Researcher: This site mixes charged side chains with exposed hydrophobic ones, mostly on loops. How does a binder cover the greasy parts while compensating the polar groups for the water it displaces? The target is an asialoglycoprotein receptor 1-like protein from scallops (Pectinidae), and the binder is a 94-residue minibinder.

The target sequence is: EISQNVSCPKDWINYDHHCYWLGVDLRSWQEAQDDCQRKDSNLVTIDTEEENYLVKGMQCLQDNAWIGAYATDHTPREWRWVADNSTVIFFDWGPNEPFNLNGVEDCVHFLNSQWNDGLCSVKKPFICEQEG

The starting design is: MNAEEAEKYVVKVLYAILDEDEEETKKNAKIILEYLEELKNESGEEAEKAKKRMKLVLKKMKIYYREFKMVDPNRPGLAEFKELIEKAEKILSQ

Predicted structure:
């Protein structure tokens, strides 16, 4: 008989062959990515509106978690996913975002159920993703 | 000074708060407020563009203030940052 394994680690959420985990400890963006990598994962990649809805729903009280998108230093700015350095194509920016305050808001997090660019050093919850 | 340069000082305030450097926070906050006091008395297309830009910057400052407070409401520099925001809002609303 074909084995029916849980494709996700304990306490991870399974969706469409991927596993997601909410880190509730407050981390800078890089610290969050490092924590995800210690769990054989990366900060979440969001490629579709449906995935975006799922990931937003994982958040608890703060609704401000880091996701895996970051800005390159290219002109014009280019957004990439840390997991595989692919170009971000799906976006859900909030009003007047990305603002890019003085050119230093290089990391993406949720804000009011949409995306916001912010200082990578600010500590926030975060969401990890790995393939199931 | 112009709005672009004022934004550099806003970033310096944010990093000073992250570094828990209350004196650096206070120093850079004063520079921002001096700029805003000068800006409120200016007229013309460039002044209006700068005022609109600084209103958006103020919204960003409020977002950072809330996030810093959630991490540590007693963080050194946070009270000075709140004061900066309150004064900036008053100046920009006139």
């Amino acid at each position: 008989e074909i084995s029916q394994n849980v494709s996700c680690p304990k306490d991870w959420i399974n969706y469409d062959h991927h596993c997601y985990w909410l880190g509730v400890d407050l981390r800078s963006w890089q610290e969050a990515q490092d924590d995800c990598q210690r769990k054989d994962s990366n900060l979440v990649t969001i490629d579709t509106e449906e995935e975006n809805y799922l990931v937003k729903g994982m958040q608890c009280l703060q609704d401000n978690a880091w996701i895996g998108a970051y800005a390159t230093d290219h002109t014009p700015r280019e957004w990439r996913w840390v997991a595989d350095n692919s170009t971000v194509i799906f976006f859900d920016w909030g009003p007047n975002e990305p603002f890019n305050l003085n050119g230093v808001e290089d990391c993406v997090h949720f804000l009011n159920s949409q995306w916001n660019d912010g200082l990578c050093s600010v500590k926030k919850p975060f969401i990890c993703e790995q393939e199931g | 000074m112009n709005a672009e340069e004022a934004e550099k000082y806003v970033v310096k305030v944010l990093y000073a708060i992250l570094d828990e450097d209350e004196e650096e926070t206070k120093k850079n906050a004063k520079i921002i407020l001096e700029y805003l006091e000068e800006l409120k008395n200016e007229s013309g297309e460039e002044a209006e563009k700068a005022k609109k830009r600084m209103k958006l910057v103020l919204k960003k400052m409020k977002i950072y203030y809330r996030e810093f407070k959630m991490v540590d409401p007693n963080r050194p520099g946070l009270a000075e940052f709140k004061e900066l925001i309150e004064k900036a809002e008053k100046i920009l609303s006139q």

Modeller: All structures and outcomes here are computed, and none has been measured. In the starting model, binder helices 1 and 3 face the target. Each variant is compared with the template, meaning the best design so far.

Researcher: How does E67Q, in helix 3, compare with the starting template in affinity?

Modeller: It is predicted to fall short. Binder Glu67 forms a salt bridge with target Lys124, whereas neutral glutamine offers only a hydrogen bond. Binder Met70 also loses contact with target Gln62. The missing charge is the likely cost.

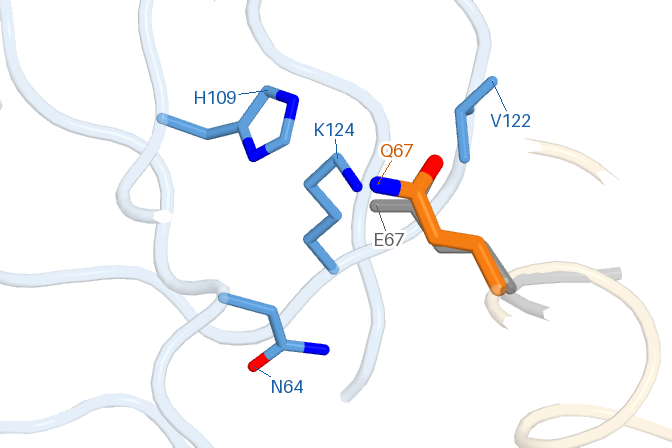
E67Q is shown with the old side chain in gray, the new in orange, and target Asn64, His109, Val122 and Lys124 in blue. In every panel, a dashed line is a polar contact in that particular model; the discussion ignores those that don't recur across predictions.

Researcher: How would K60S change engagement with the target?

Modeller: It weakens predicted engagement. From helix 3, binder Lys60 forms salt bridges with target Glu97, Glu105 and Asp117, hydrogen-bonds to Asn116 and the Asp117 backbone, and lies against Phe99. Serine keeps only the Phe99 contact, presumably being too short, and lacking the charge, to serve that acidic cluster.

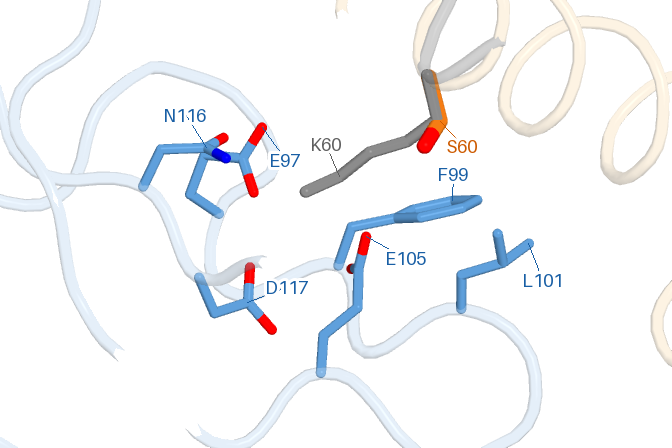
K60S is shown with target Glu97, Phe99, Glu105, Asn116 and Asp117.

Researcher: Does V57F improve binding?

Modeller: No, predicted binding is worse. Either side chain at this helix 3 position rests on target Phe99 and Leu101. Binder Val10 gains contact with Leu101, but binder Arg53 loses Phe99, suggesting that the bulky ring disturbs the surrounding fit.

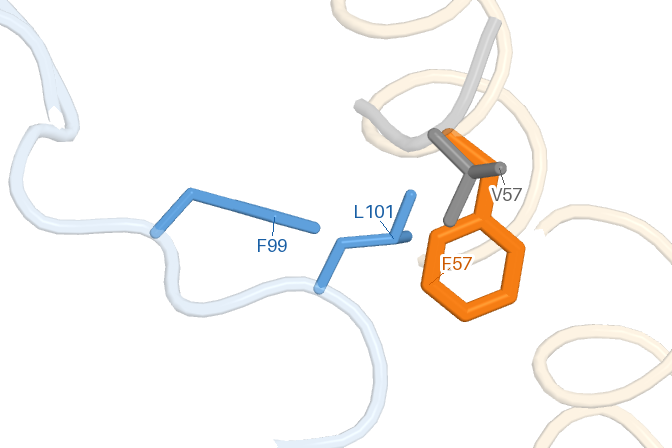
V57F is shown with target Phe99 and Leu101.

Researcher: How does Y64G compare with the template?

Modeller: Its predicted affinity falls far short. Binder Tyr64, on helix 3, hydrogen-bonds to target Glu105 and the Leu119 backbone while nestling against Leu119 and Val122. Glycine holds none of these, and binder Lys60 loses its packing against Glu105. Glycine may also loosen the helix.

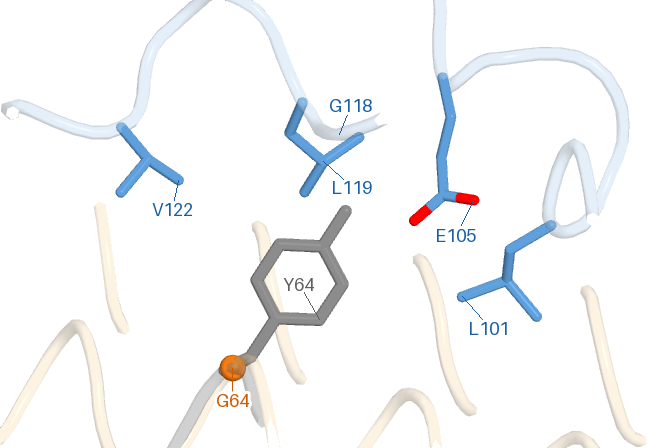
Y64G is shown with target Glu105, Leu119 and Val122.

Researcher: What would K59R do to engagement?

Modeller: It strengthens modelled engagement. Binder Lys59, on helix 3, only grazes target Asn96, while arginine forms a salt bridge with target Glu97. Its longer reach and broad charged group probably make that pairing easier. K59R joins the template.

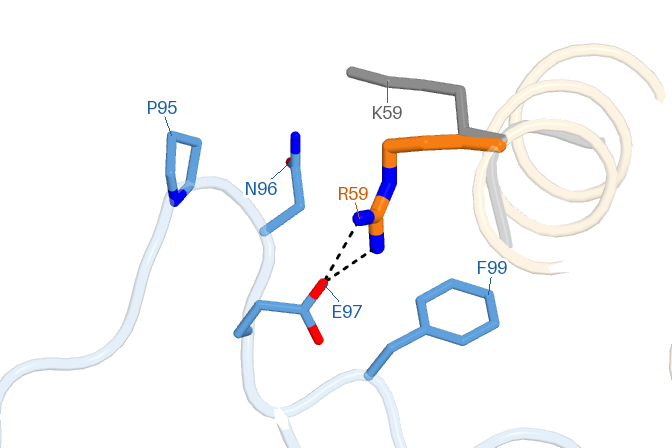
K59R is shown with target Pro95, Asn96, Glu97 and Phe99.

Researcher: Does R53F improve binding?

Modeller: No, it is predicted to be roughly neutral. Binder Arg53, on helix 3, already lies against target Phe99, and phenylalanine does likewise. Both have flat groups that can cover a ring, which may explain the tie. Arginine stays.

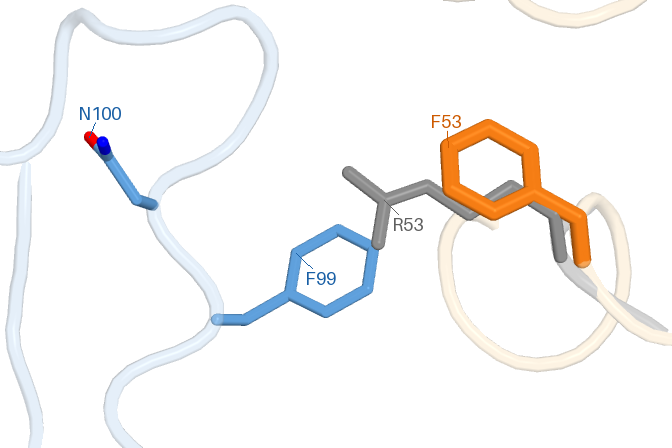
R53F is shown with target Phe99 and Asn100.

Researcher: How does the M70N variant compare in affinity?

Modeller: It closely matches the template in the predictions. Binder Met70, on helix 3, leans on target Gln62, while asparagine finds no lasting partner. That contact appears to contribute little.

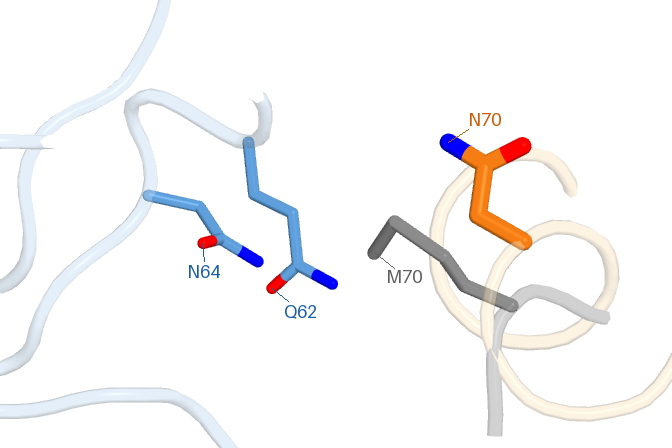
M70N is shown with target Gln62 and Asn64.

Researcher: How would K8Y, in helix 1, change engagement?

Modeller: Computed engagement is essentially unchanged. In this template binder Lys8 only brushes target Asn102, and tyrosine does the same, so the ring finds no new surface to cover.

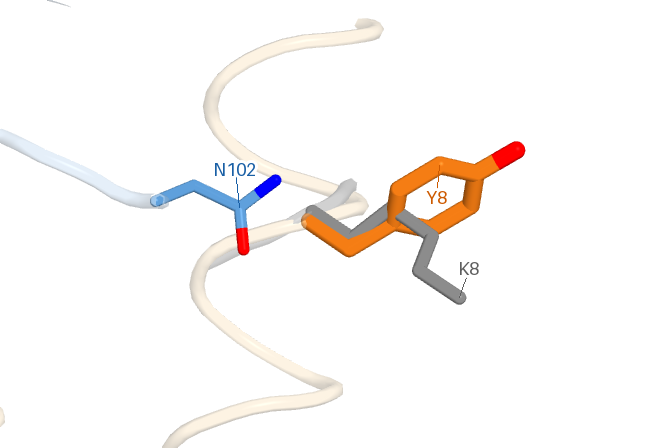
K8Y is shown with target Asn102.

Researcher: Does E67D improve binding?

Modeller: Yes, according to the prediction. Binder Asp67 keeps the salt bridge to target Lys124 and adds packing against target Val122. Taken with E67Q, this suggests that the negative charge matters and fits better on a shorter side chain. The template now carries K59R and E67D.

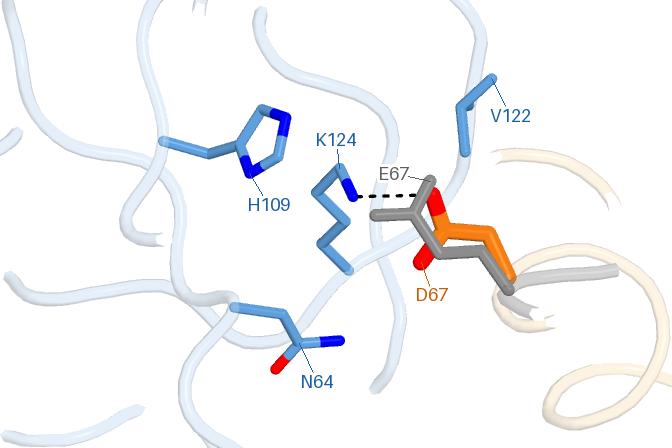
E67D is shown with target Asn64, His109, Val122 and Lys124.

Researcher: How does L14R compare with that template?

Modeller: It falls far short in predicted affinity. Binder Leu14, on helix 1, sits against target Leu119. With arginine, the model cannot place the binder reliably, so there are no new contacts to interpret. Forcing a charge into a hydrophobic contact is a plausible cause.

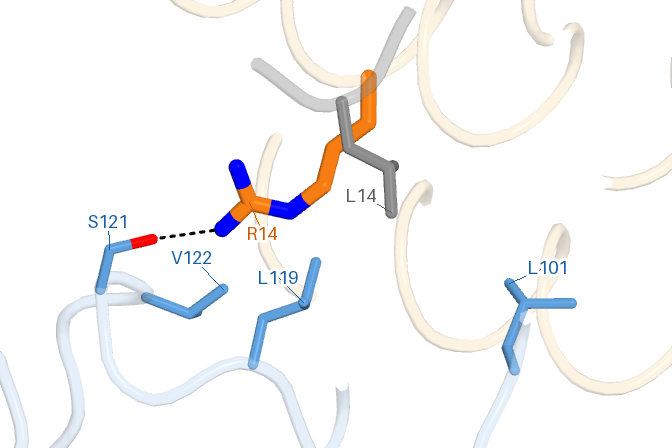
L14R is shown with target Leu101, Leu119, Ser121 and Val122.

Researcher: How would M70K affect engagement?

Modeller: It leaves predicted engagement about the same. Binder Met70 now rests on target Leu26 and Gln62. Lysine trades those for a salt bridge with target Asp63, and binder Asp67 gains a hydrogen bond to target Asn64. The new polar contacts may do little more than repay the cost of shedding water.

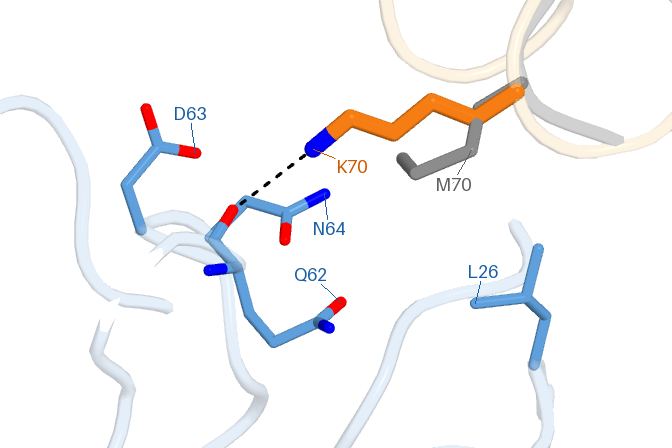
M70K is shown with target Leu26, Gln62, Asp63 and Asn64.

Researcher: Does V57A improve binding?

Modeller: No, the modelled effect is roughly neutral. Alanine only skims target Phe99 and Leu101, where valine fits snugly, and binder Glu7 loses its hydrogen bond to the backbone of target Asn102. Given V57F, this position seems to tolerate shrinking better than growing.

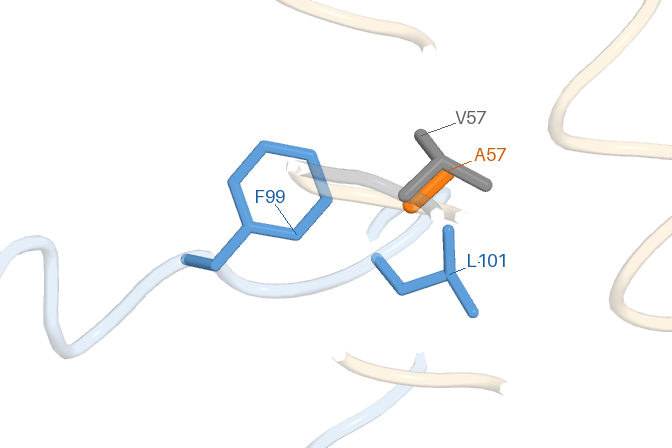
V57A is shown with target Phe99 and Leu101.

Researcher: How does M70H compare with the template?

Modeller: Their predicted affinities are close. Histidine keeps methionine's contacts with target Leu26 and Gln62. The hydrogen bond from binder Asp67 to target Asn64 appears again, without evident benefit, and methionine stays.

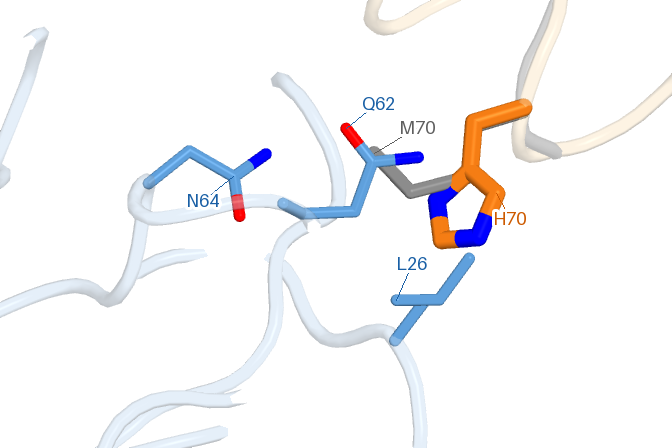
M70H is shown with target Leu26, Gln62 and Asn64.

Researcher: What would R66N do to engagement?

Modeller: It is expected to leave it much as it is. Binder Arg66, on helix 3, scarcely reaches target Leu111, and asparagine makes no persistent contact, so there seems little to lose.

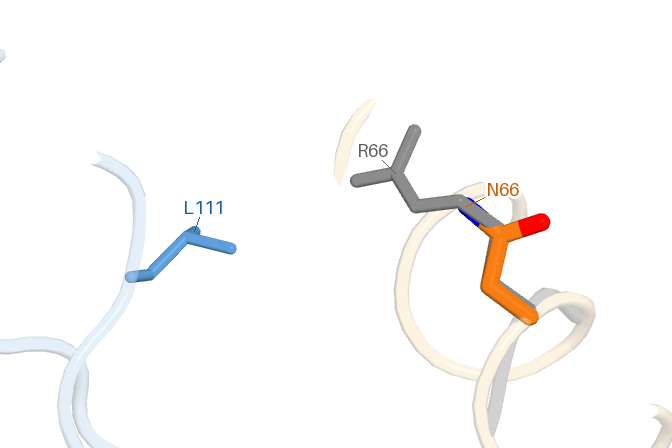
R66N is shown with target Leu111.

Researcher: Does K60L improve binding?

Modeller: No, it makes predicted binding far worse. Leucine still meets target Phe99 but gives up all of lysine's salt bridges and hydrogen bonds. Binder Asp67 gains its bond to target Asn64, while binder Glu7 loses its bond to target Asn102. Leucine may shield the acidic cluster from water without balancing its charge, whereas the smaller serine could leave room for water.

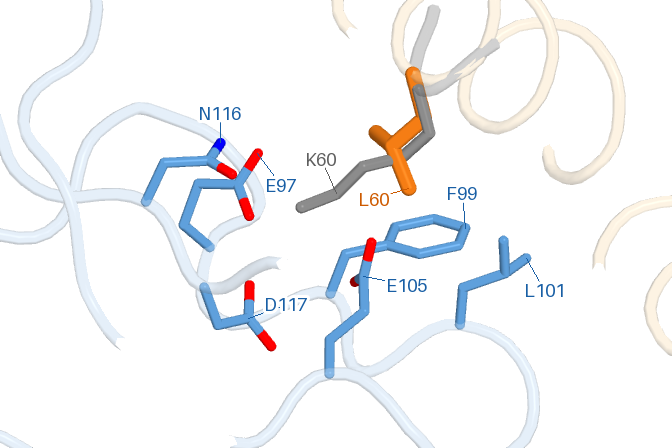
K60L is shown with target Glu97, Phe99, Glu105, Asn116 and Asp117.

Researcher: How does I17V, in helix 1, compare in affinity?

Modeller: It is predicted to match the template closely. Neither side chain holds any contact with the target. Binder Glu7 loses its hydrogen bond to the target Asn102 backbone at no apparent cost, as with V57A.

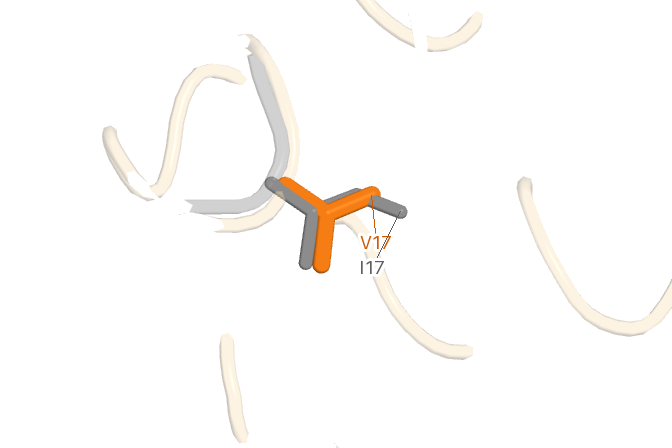
I17V is shown with no target residue near enough to draw.

Researcher: How would R53F change engagement now that the template includes E67D?

Modeller: Modelled engagement again stays level. Phenylalanine replaces arginine against target Phe99 and picks up no further partner.

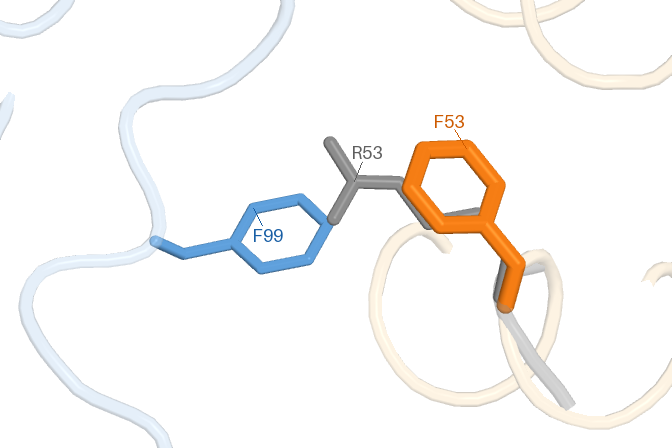
R53F is shown with target Phe99.

Researcher: Does L56N improve binding?

Modeller: No, it is roughly neutral in the predictions. Binder Leu56, on helix 3, contacts target Asn96 and Phe99. Asparagine retains only Phe99, which is apparently enough.

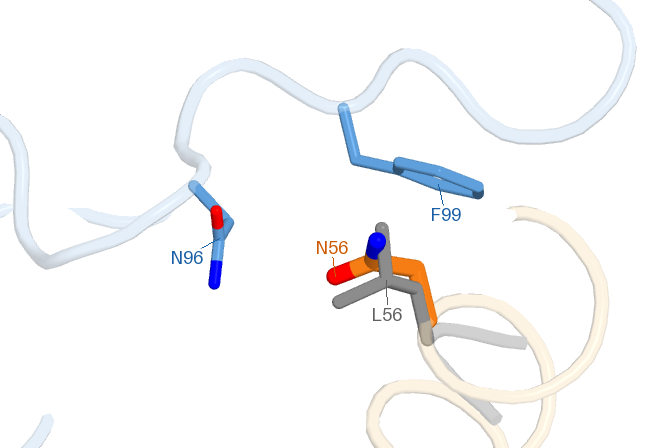
L56N is shown with target Asn96 and Phe99.

Researcher: Which design is best overall?

Modeller: The one carrying K59R and E67D. It is predicted to bind better than the start, and its interface is modelled with confidence.

Its sequence is: MNAEEAEKYVVKVLYAILDEDEEETKKNAKIILEYLEELKNESGEEAEKAKKRMKLVLRKMKIYYRDFKMVDPNRPGLAEFKELIEKAEKILSQ

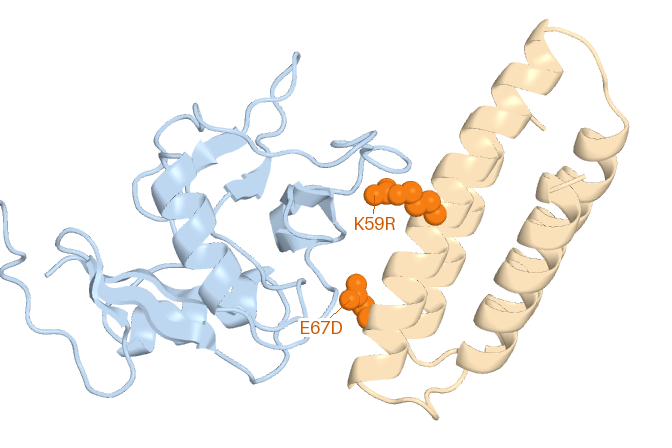
The final complex is shown with the target in pale blue, the binder in pale orange, and the K59R and E67D side chains as orange spheres.

Researcher: What does this target want from a binder?

Modeller: The predictions favor complementary charges beside well-fitted hydrophobic contacts. Binder Lys60 serves the target's acidic cluster of Glu97, Glu105 and Asp117, with binder Arg59 also pairing with Glu97. Binder Tyr64 supplies both ring packing and hydrogen bonds, and binder Leu14 gives target Leu119 a nonpolar partner. At binder position 67, a short acidic side chain suits target Lys124 and Val122.

They disfavor removing the charge at binder position 60 or 67, stripping the side chain from 64, putting arginine at 14, or placing a bulky ring at 57. Binder positions 8, 17, 53, 56, 66 and 70 tolerate the mutations tried but gain nothing from them, even when, as at 70, a new salt bridge forms.